Engineer: The target is bacterial topoisomerase II, possibly a single domain of it: MLERIRFRLAIPAETYLRHYRGDAHAVSVIAEDGRRIQFPATVLRGFVSSEGVYGRFELVFNEQNKLVEILKISE

The starting antibody Fv, numbered sequentially along its heavy (HC) and light (LC) chains, is: VH: EVQLVQSGAEVKKPGASVKVSCKASGYTFTNSVIHWVRQAPGQGLEWIGGIILIYGTAKYRQKFQGRVTMTADTSTSTVYMELSSLRSEDTAVYYCARSSIDDDIGTGGDFFDVWGQGTLVTVSS VL: DVQVTQSPSSLSASVGDRVTITCRSSQSLKGSFIVDSLSWYLHKPGKAPQLLIYEASNRASGVPDRFSGSGSGTDFTLTISSLQPEDFATYYCMQLYRGKYTFGQGTKVEIK

The predicted pose of the binder on its target:
């Protein structure tokens, strides 16, 4: 069974480069439904632009709480 | 410095409503959840709910669902909690408290690091 | 739903004593993509609560070394290694479980 959780990010490029570039860093945010989620910053690599990481995202995970995918669903 | 400053004490009759304000300063207002916690005389702390400022939405403890509304005014960095259909058991000190949702520096969490000074609400005939 | 039980409800101790307070959650608070956690607060009459310990074992800024937290899963402990006169207070744990917050009922620490 897959679960989905939606959240927004607004990480400026300077912040991303300083704090989230690299394998050892985690992103922790509050989701739209009020739950807090935490995942490796490497998950965001495909979404980094010259401005940083912005938009509304959906994180999909399974019954074992393993990440299946992450999607950017809007700006 | 980060501060939460609440409105003053209120005295209300049963059946009325009360609206308590909590003004935030010293940080980016939308990078937080503002929670409300109360303590009735002789009782422990009780979480009422919280407003998630980045989404503008609130989550409430089931016990208060239908009687509580939390709103925010971002232009004044102020959160409001309104509790309706007041009963004598709603007499309490009401606190607002912050938890961060900004992962800008890898900080923030699900703990209440800054608290308002408290607002005494007395409900009596 | 998920409950947290704090013990004892009160205790009397002398300055210098080691004090231990426990919280037990009815659900395991485990690390995953969905964060569940436990924190500890100090509350004195007429003052706002004060954060002591977050994420079970991390001491908040400005909190003295004599305060420590431990535990995982369902069982959590706050320890005051050497009680000081200013440590008279009621202590609360607070759990986060799936986006909802619950306080323990509190432990009142009184000096003999």
């Amino acid at each position: 069974m897959l679960e989905r959780i939606r959240f927004r990010l607004a990480i400026p490029a300077e912040t991303y480069l300083r704090h989230y570039r690299g394998d050892a860093h985690a992103v922790s945010v509050i989701a739209e439904d009020g739950r807090r989620i935490q995942f490796p910053a490497t998950v965001l690599r495909g979404f980094v632009s010259s401005e940083g990481v912005y938009g509304r995202f959906e994180l999909v995970f399974n019954e074992q709480n393993k990440l299946v995918e992450i999607l950017k669903i809007s700006e | 410095e980060v501060q939460l400053v609440q409105s003053g004490a209120e005295v209300k009759k049963p059946g009325a409503s009360v609206k308590v304000s909590c003004k935030a300063s010293g940080y980016t207002f939308t990078n937080s959840v503002i929670h409300w916690v109360r303590q009735a005389p002789g009782q422990g702390l009780e979480w009422i709910g919280g407003i998630i400022l980045i989404y503008g939405t609130a989550k409430y403890r089931q016990k208060f669902q239908g009687r509580v509304t939390m709103t925010a005014d971002t232009s004044t960095s102020t959160v409001y909690m309104e509790l309706s259909s007041l009963r004598s058991e709603d007499t309490a000190v009401y606190y607002c408290a912050r938890s961060s949702i900004d992962d800008d520096i890898g900080t923030g969490g699900d703990f209440f690091d800054v608290w308002g000074q408290g607002t005494l609400v007395t409900v009596s005939s | 739903d998920v409950q947290v039980t704090q013990s004892p409800s009160s205790l009397s101790a002398s300055v210098g004593d080691r004090v231990t307070i426990t919280c037990r959650s009815s659900q395991s608070l485990k690390g995953s993509f969905i964060v569940d956690s436990l924190s500890w607060y100090l509350h004195k009459p007429g003052k706002a609560p004060q954060l002591l310990i977050y994420e079970a074992s991390n001491r908040a800024s400005g909190v003295p070394d004599r305060f420590s937290g431990s535990g995982s899963g369902t069982d959590f402990t706050l320890t005051i290694s050497s009680l000081q006169p200013e440590d008279f207070a009621t202590y609360y744990c607070m759990q986060l479980y799936r986006g909802k917050y619950t306080f323990g009922q509190g432990t009142k620490v009184e000096i003999k």

Analyst: Every structure and outcome here is a computational prediction, not an assay result.

Engineer: If you try tyrosine in place of HC Asp104, in CDR-H3, what outcome do you anticipate?

Analyst: Essentially no change in predicted binding. The backbone still hydrogen-bonds to target Tyr20, while packing moves from target Thr15 to Ile11, Tyr20 and Val29, to no evident benefit. The starting design remains the current lead.

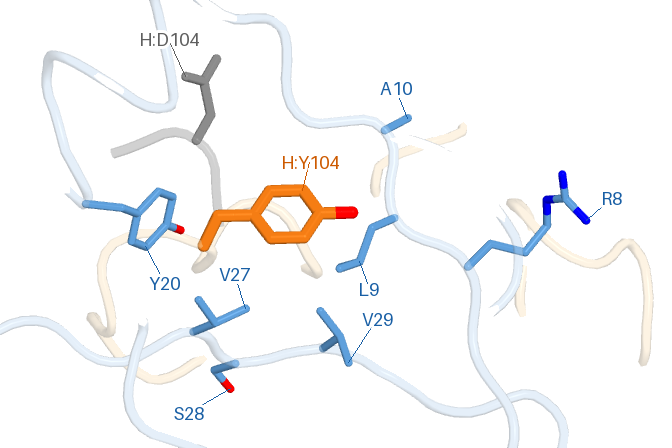
Tyrosine in place of HC Asp104 near target Tyr20 and Val29, with the old side chain overlaid in gray, the new one orange and target residues blue. Here and below, any dashes link polar atoms that lie close in one sampled model; a bond that most other predictions lack is treated as absent in the text.

Engineer: Are glycines in place of HC Asp103 and LC Phe33 likely to make the binder stickier?

Analyst: No, predicted binding is about the same. In CDR-L1, Gly33 gives up the ring's packing, including against target Phe39, Phe61 and Leu67, but keeps its backbone bond to Gln38. New backbone bonds, such as HC Gly103 to target Ser28 and HC Ile101 to target Ile30, may compensate. Neither mutation is kept.

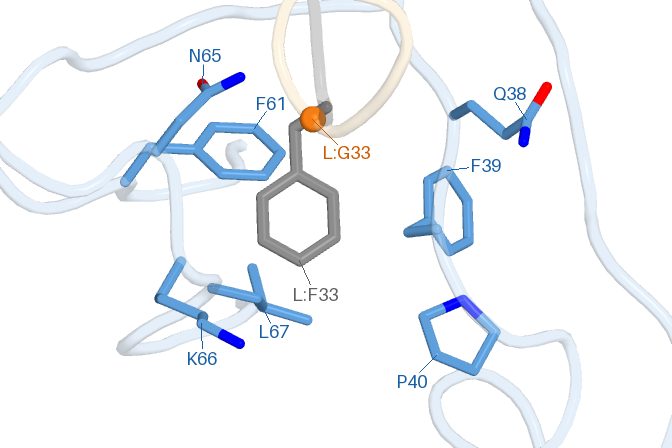
Glycine in place of LC Phe33, near target Gln38, Phe39 and Phe61.

Engineer: Do glutamate in place of HC Asp103 and histidine in place of HC Gly106 compromise binding?

Analyst: No, this mutant is predicted to match the current lead, which stays. Position 103 loses its backbone bond to target Tyr20, and both new CDR-H3 residues only graze the target, so that bond seems dispensable.

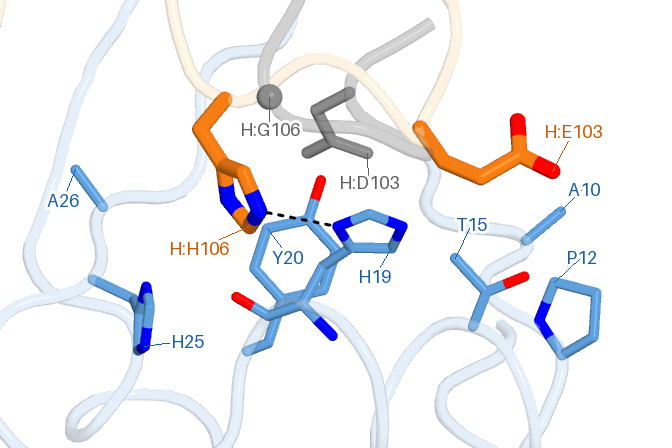
Glutamate and histidine in place of HC Asp103 and Gly106, near target Ala10, His19 and Tyr20.

Engineer: How does asparagine in place of HC Tyr55, in CDR-H2, alter recognition?

Analyst: Predicted recognition worsens sharply. Tyrosine hydrogen-bonds to the backbone of target Arg8 and Ile30 and lies against both, plus Ala31 and Glu32. Asparagine is probably too short to do both jobs, though the mutant cannot be placed reliably, so its contacts are unknown.

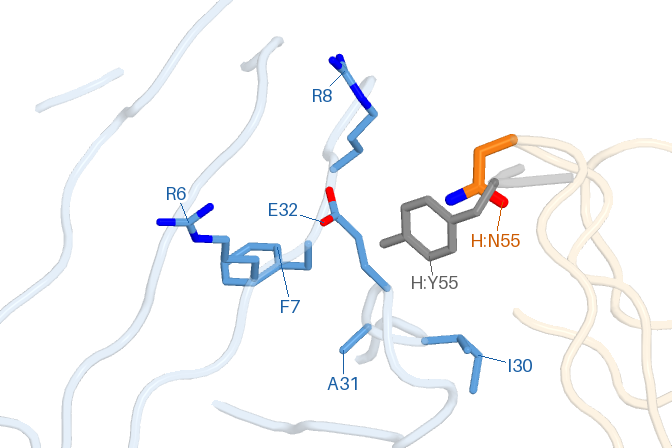
Asparagine in place of HC Tyr55, with target Arg8, Ile30, Ala31 and Glu32.

Engineer: What do you expect from glutamate in place of LC Val35, in CDR-L1?

Analyst: Expect weaker binding. The backbone bond to target Arg36 survives, but packing shifts from target Ile37 to Gln38. A carboxylate is plausibly a poor substitute for valine beside the nonpolar isoleucine, despite new hydrogen bonds elsewhere.

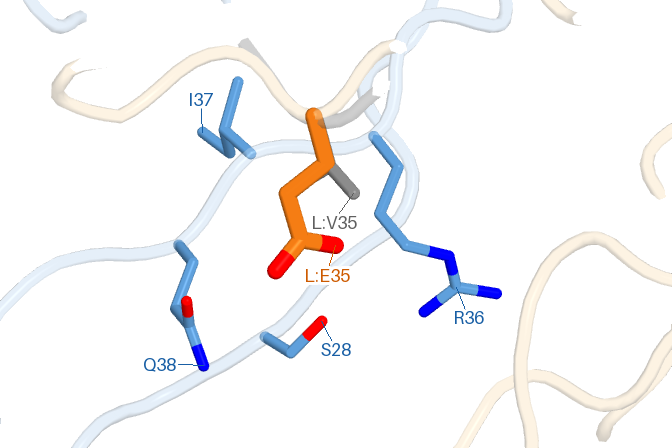
Glutamate in place of LC Val35, near target Arg36, Ile37 and Gln38.

Engineer: What do you anticipate with glycine in place of HC Asp110, in CDR-H3?

Analyst: A predicted improvement, and this mutant becomes the current lead. The salt bridge to target Arg36 disappears, but HC Ser99 now hydrogen-bonds to that arginine. HC Ile54 also settles against target Ile30, and HC Thr107 gains a backbone bond to target Ser28. Removing the side chain may let the loop seat better.

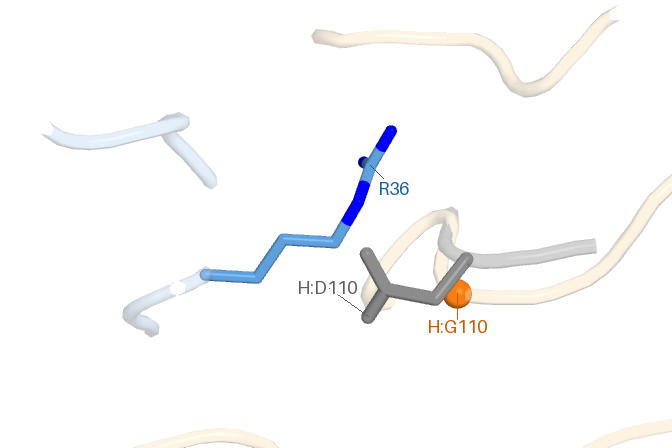
Glycine in place of HC Asp110, beside target Arg36.

Engineer: Is lysine in place of HC Asp104 likely to make the binder stickier?

Analyst: No, modelled binding is about level, so aspartate stays. It only brushes target His19, and lysine only brushes target Tyr20, which may be why reversing the charge matters so little.

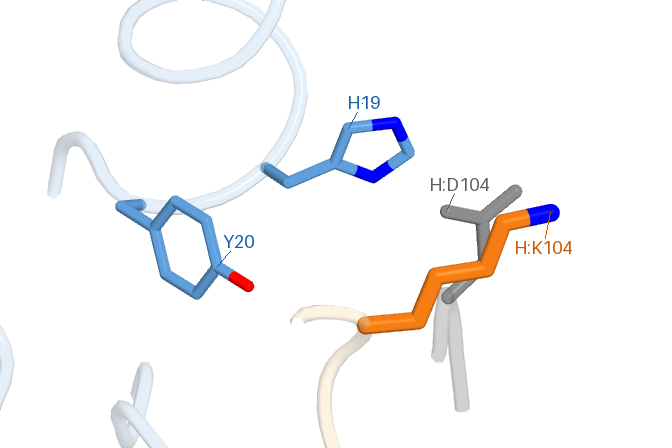
Lysine in place of HC Asp104, near target His19 and Tyr20.

Engineer: Do serine in place of HC Thr107 and leucine in place of LC Phe33 compromise binding?

Analyst: No, they are a predicted improvement, and both join the current lead. Ser107 keeps the backbone bond to target Ser28 and adds one to Gln38. Leu33 preserves phenylalanine's backbone bond to target Gln38 and its packing against Phe61 and Asn65. Since they arrive together, neither can take the credit alone.

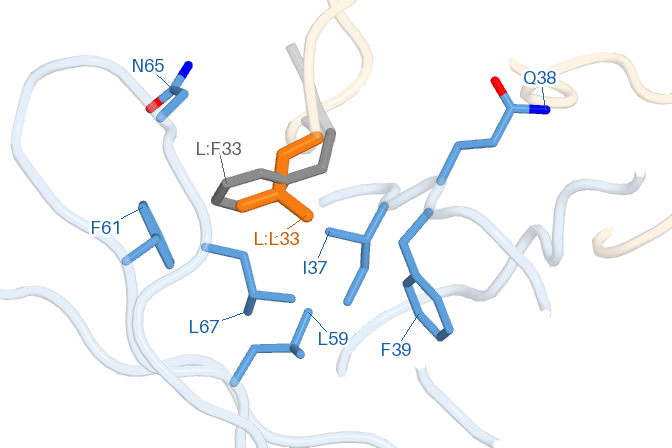
Leucine in place of LC Phe33, near target Gln38, Phe61 and Asn65.

Engineer: How do alanine in place of HC Ile54 and methionine in place of HC Ile101 alter recognition?

Analyst: It worsens in the prediction. Ala54 no longer reaches target Ile30, and Met101 holds target Ile30 but loses Val29. HC Tyr55 also stops packing against Ile30. Thinner cover of this hydrophobic patch is a likely cause, though either mutation could be responsible.

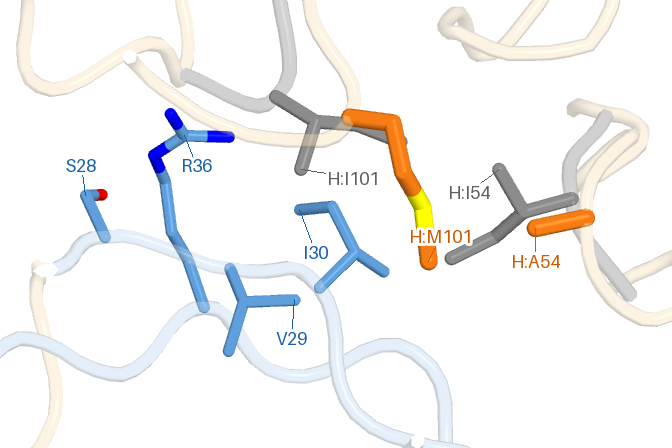
Alanine and methionine in place of HC Ile54 and Ile101, near target Val29 and Ile30.

Engineer: What should I expect from alanine in place of HC Gly108 with leucine in place of LC Val35?

Analyst: Expect weaker binding. Leu35 retains valine's contacts and adds target Gln38. Ala108 rests against target Ser28 but loses the backbone bond to Arg36, while HC Gly106 and Ser107 lose bonds to target Gln38 and Ser28, respectively. That suggests a disturbed CDR-H3, without clearing the leucine.

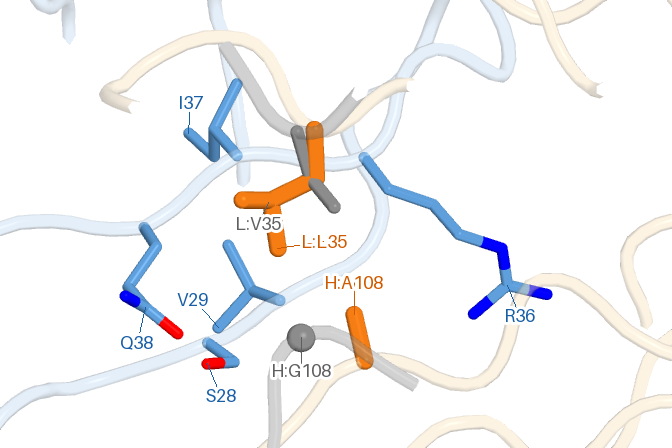
Alanine in place of HC Gly108 and leucine in place of LC Val35, near target Ser28, Arg36 and Ile37.

Engineer: If you try asparagine in place of LC Arg98, in CDR-L3, what happens to binding?

Analyst: A predicted decline. Either residue merely skims target Arg35, so local contacts don't explain it. The effect may be indirect, as HC Ile54, Ser99 and Ile101 lose contact with target Ile30, Arg36 and Val29, respectively, although other contacts form.

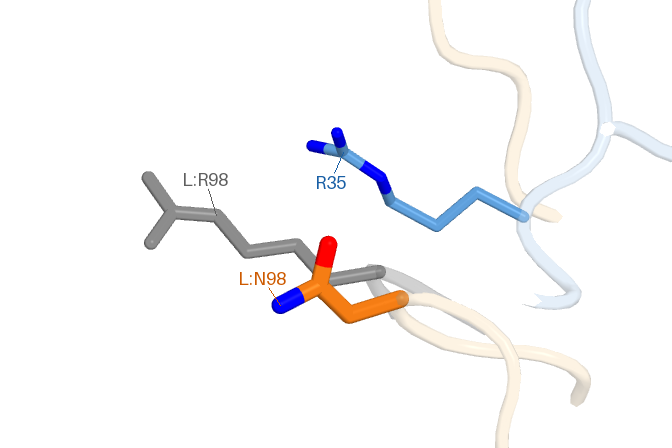
Asparagine in place of LC Arg98, near target Arg35.

Engineer: Are arginine in place of HC Gly106 and lysine in place of HC Gly109 likely to make it stickier?

Analyst: No, less sticky, by the prediction. The glycines' backbone bonds to target Gln38 and Arg36 vanish, the binder shifts, and HC Ile52 and Ile54 leave target Ile30. Long, positive side chains may fit poorly in a loop running so close to an arginine.

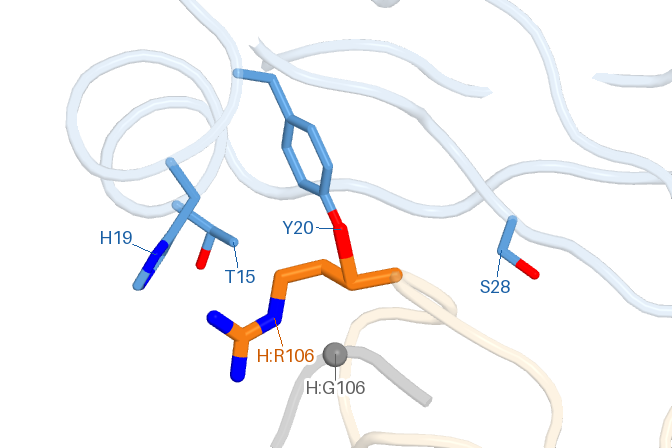
Arginine in place of HC Gly106 in the double mutant, with the old binder overlaid, near target Thr15, His19, Tyr20 and Ser28.

Engineer: Does arginine in place of HC Gly106 compromise binding on its own?

Analyst: Yes, computed binding suffers. The backbone bond to target Gln38 gives way to glancing contact with His19 and Ser28, and HC Ser107 loses its bond to target Ser28. Glycine may permit a loop shape that arginine disfavors.

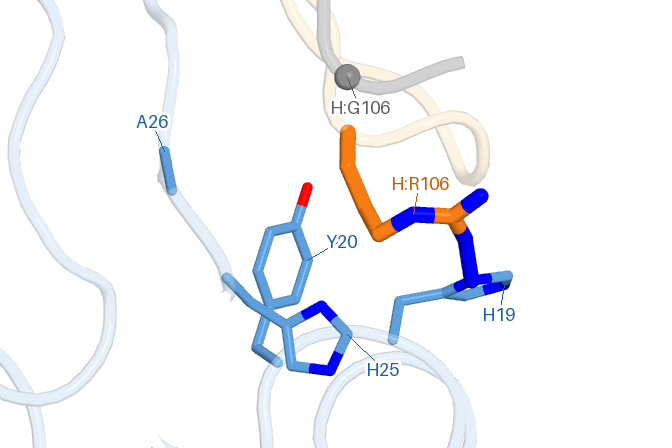
Arginine in place of HC Gly106, with the old binder overlaid, near target His19 and Tyr20.

Engineer: How does asparagine in place of HC Lys59, in CDR-H2, alter recognition?

Analyst: Predicted recognition is essentially unchanged, and lysine stays. It lies against target Asp33, whereas asparagine hardly reaches Asp33 or Gly34, so that contact appears to contribute little.

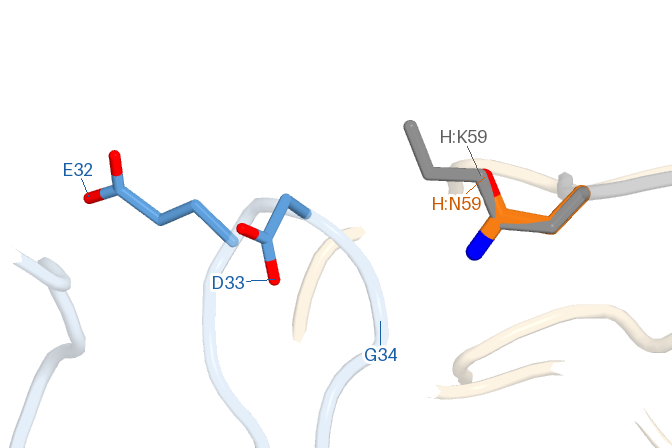
Asparagine in place of HC Lys59, near target Asp33 and Gly34.

Engineer: What do you expect from histidine in place of LC Leu33?

Analyst: Expect weaker binding. Histidine keeps the backbone bond to target Gln38 and adds another hydrogen bond there, but trades packing against target Phe61 and Asn65 for Leu67. A polar ring may suit this spot less than leucine. Lost packing may not be the whole story, since glycine is tolerated in an earlier double mutant.

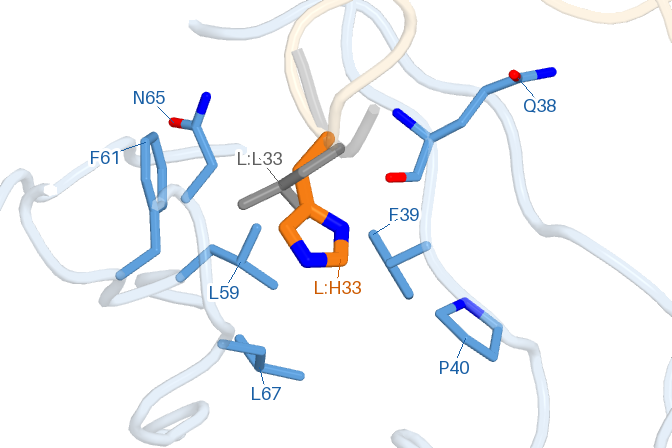
Histidine in place of LC Leu33, near target Gln38, Phe61, Asn65 and Leu67.

Engineer: And what do you anticipate from lysine in place of HC Gly109 alone?

Analyst: A decline in predicted binding. Its backbone bond to target Arg36 persists, but HC Ser100 loses its own, and HC Ile54 and Ile101 slip off target Ile30 and Val29, respectively. The added bulk or charge probably unsettles the neighboring contacts.

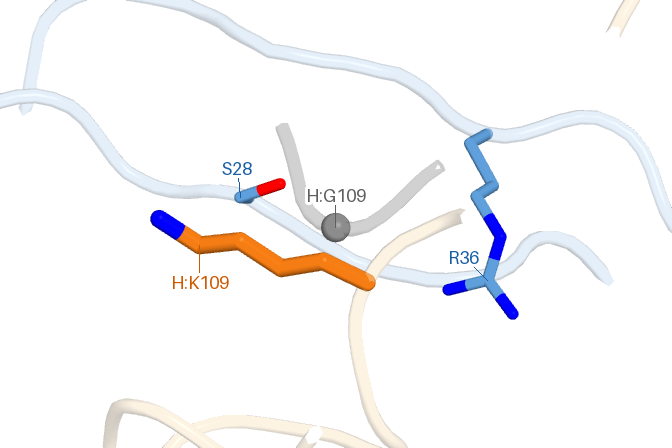
Lysine in place of HC Gly109, near target Ser28 and Arg36.

Engineer: Which design is best overall?

Analyst: The current lead, with glycine in place of HC Asp110, serine in place of HC Thr107 and leucine in place of LC Phe33. It is predicted to bind far better than the start, with a confidently modelled interface: VH: EVQLVQSGAEVKKPGASVKVSCKASGYTFTNSVIHWVRQAPGQGLEWIGGIILIYGTAKYRQKFQGRVTMTADTSTSTVYMELSSLRSEDTAVYYCARSSIDDDIGSGGGFFDVWGQGTLVTVSS VL: DVQVTQSPSSLSASVGDRVTITCRSSQSLKGSLIVDSLSWYLHKPGKAPQLLIYEASNRASGVPDRFSGSGSGTDFTLTISSLQPEDFATYYCMQLYRGKYTFGQGTKVEIK

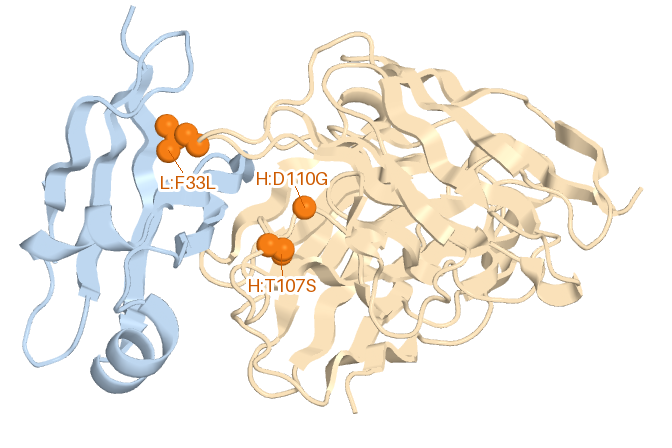
The final complex, with the target pale blue, the binder pale orange and side chains that differ from the start as orange spheres.

Engineer: So what does this target want from a binder?

Analyst: The predictions favor hydrophobic cover of the target strand bearing Val29 and Ile30, supplied by HC Ile52, Ile54 and Ile101, with HC Tyr55 both packing and hydrogen-bonding. They favor small residues at HC 106 to 110, where backbone bonds reach target Ser28, Arg36 and Gln38. Around Arg36, hydrogen bonds from neutral residues, including HC Ser99 and LC Tyr101, fare better than the arrangement with the HC Asp110 salt bridge. LC 33 and 35 pair with the backbone of target Gln38 and Arg36, and nonpolar leucine and valine suit them.

They disfavor shrinking HC Tyr55 to asparagine, long positive side chains at HC 106 or 109, histidine at LC 33, glutamate at LC 35 and asparagine at LC 98. HC 59, 103 and 104 tolerate the mutations tried, without predicted gain.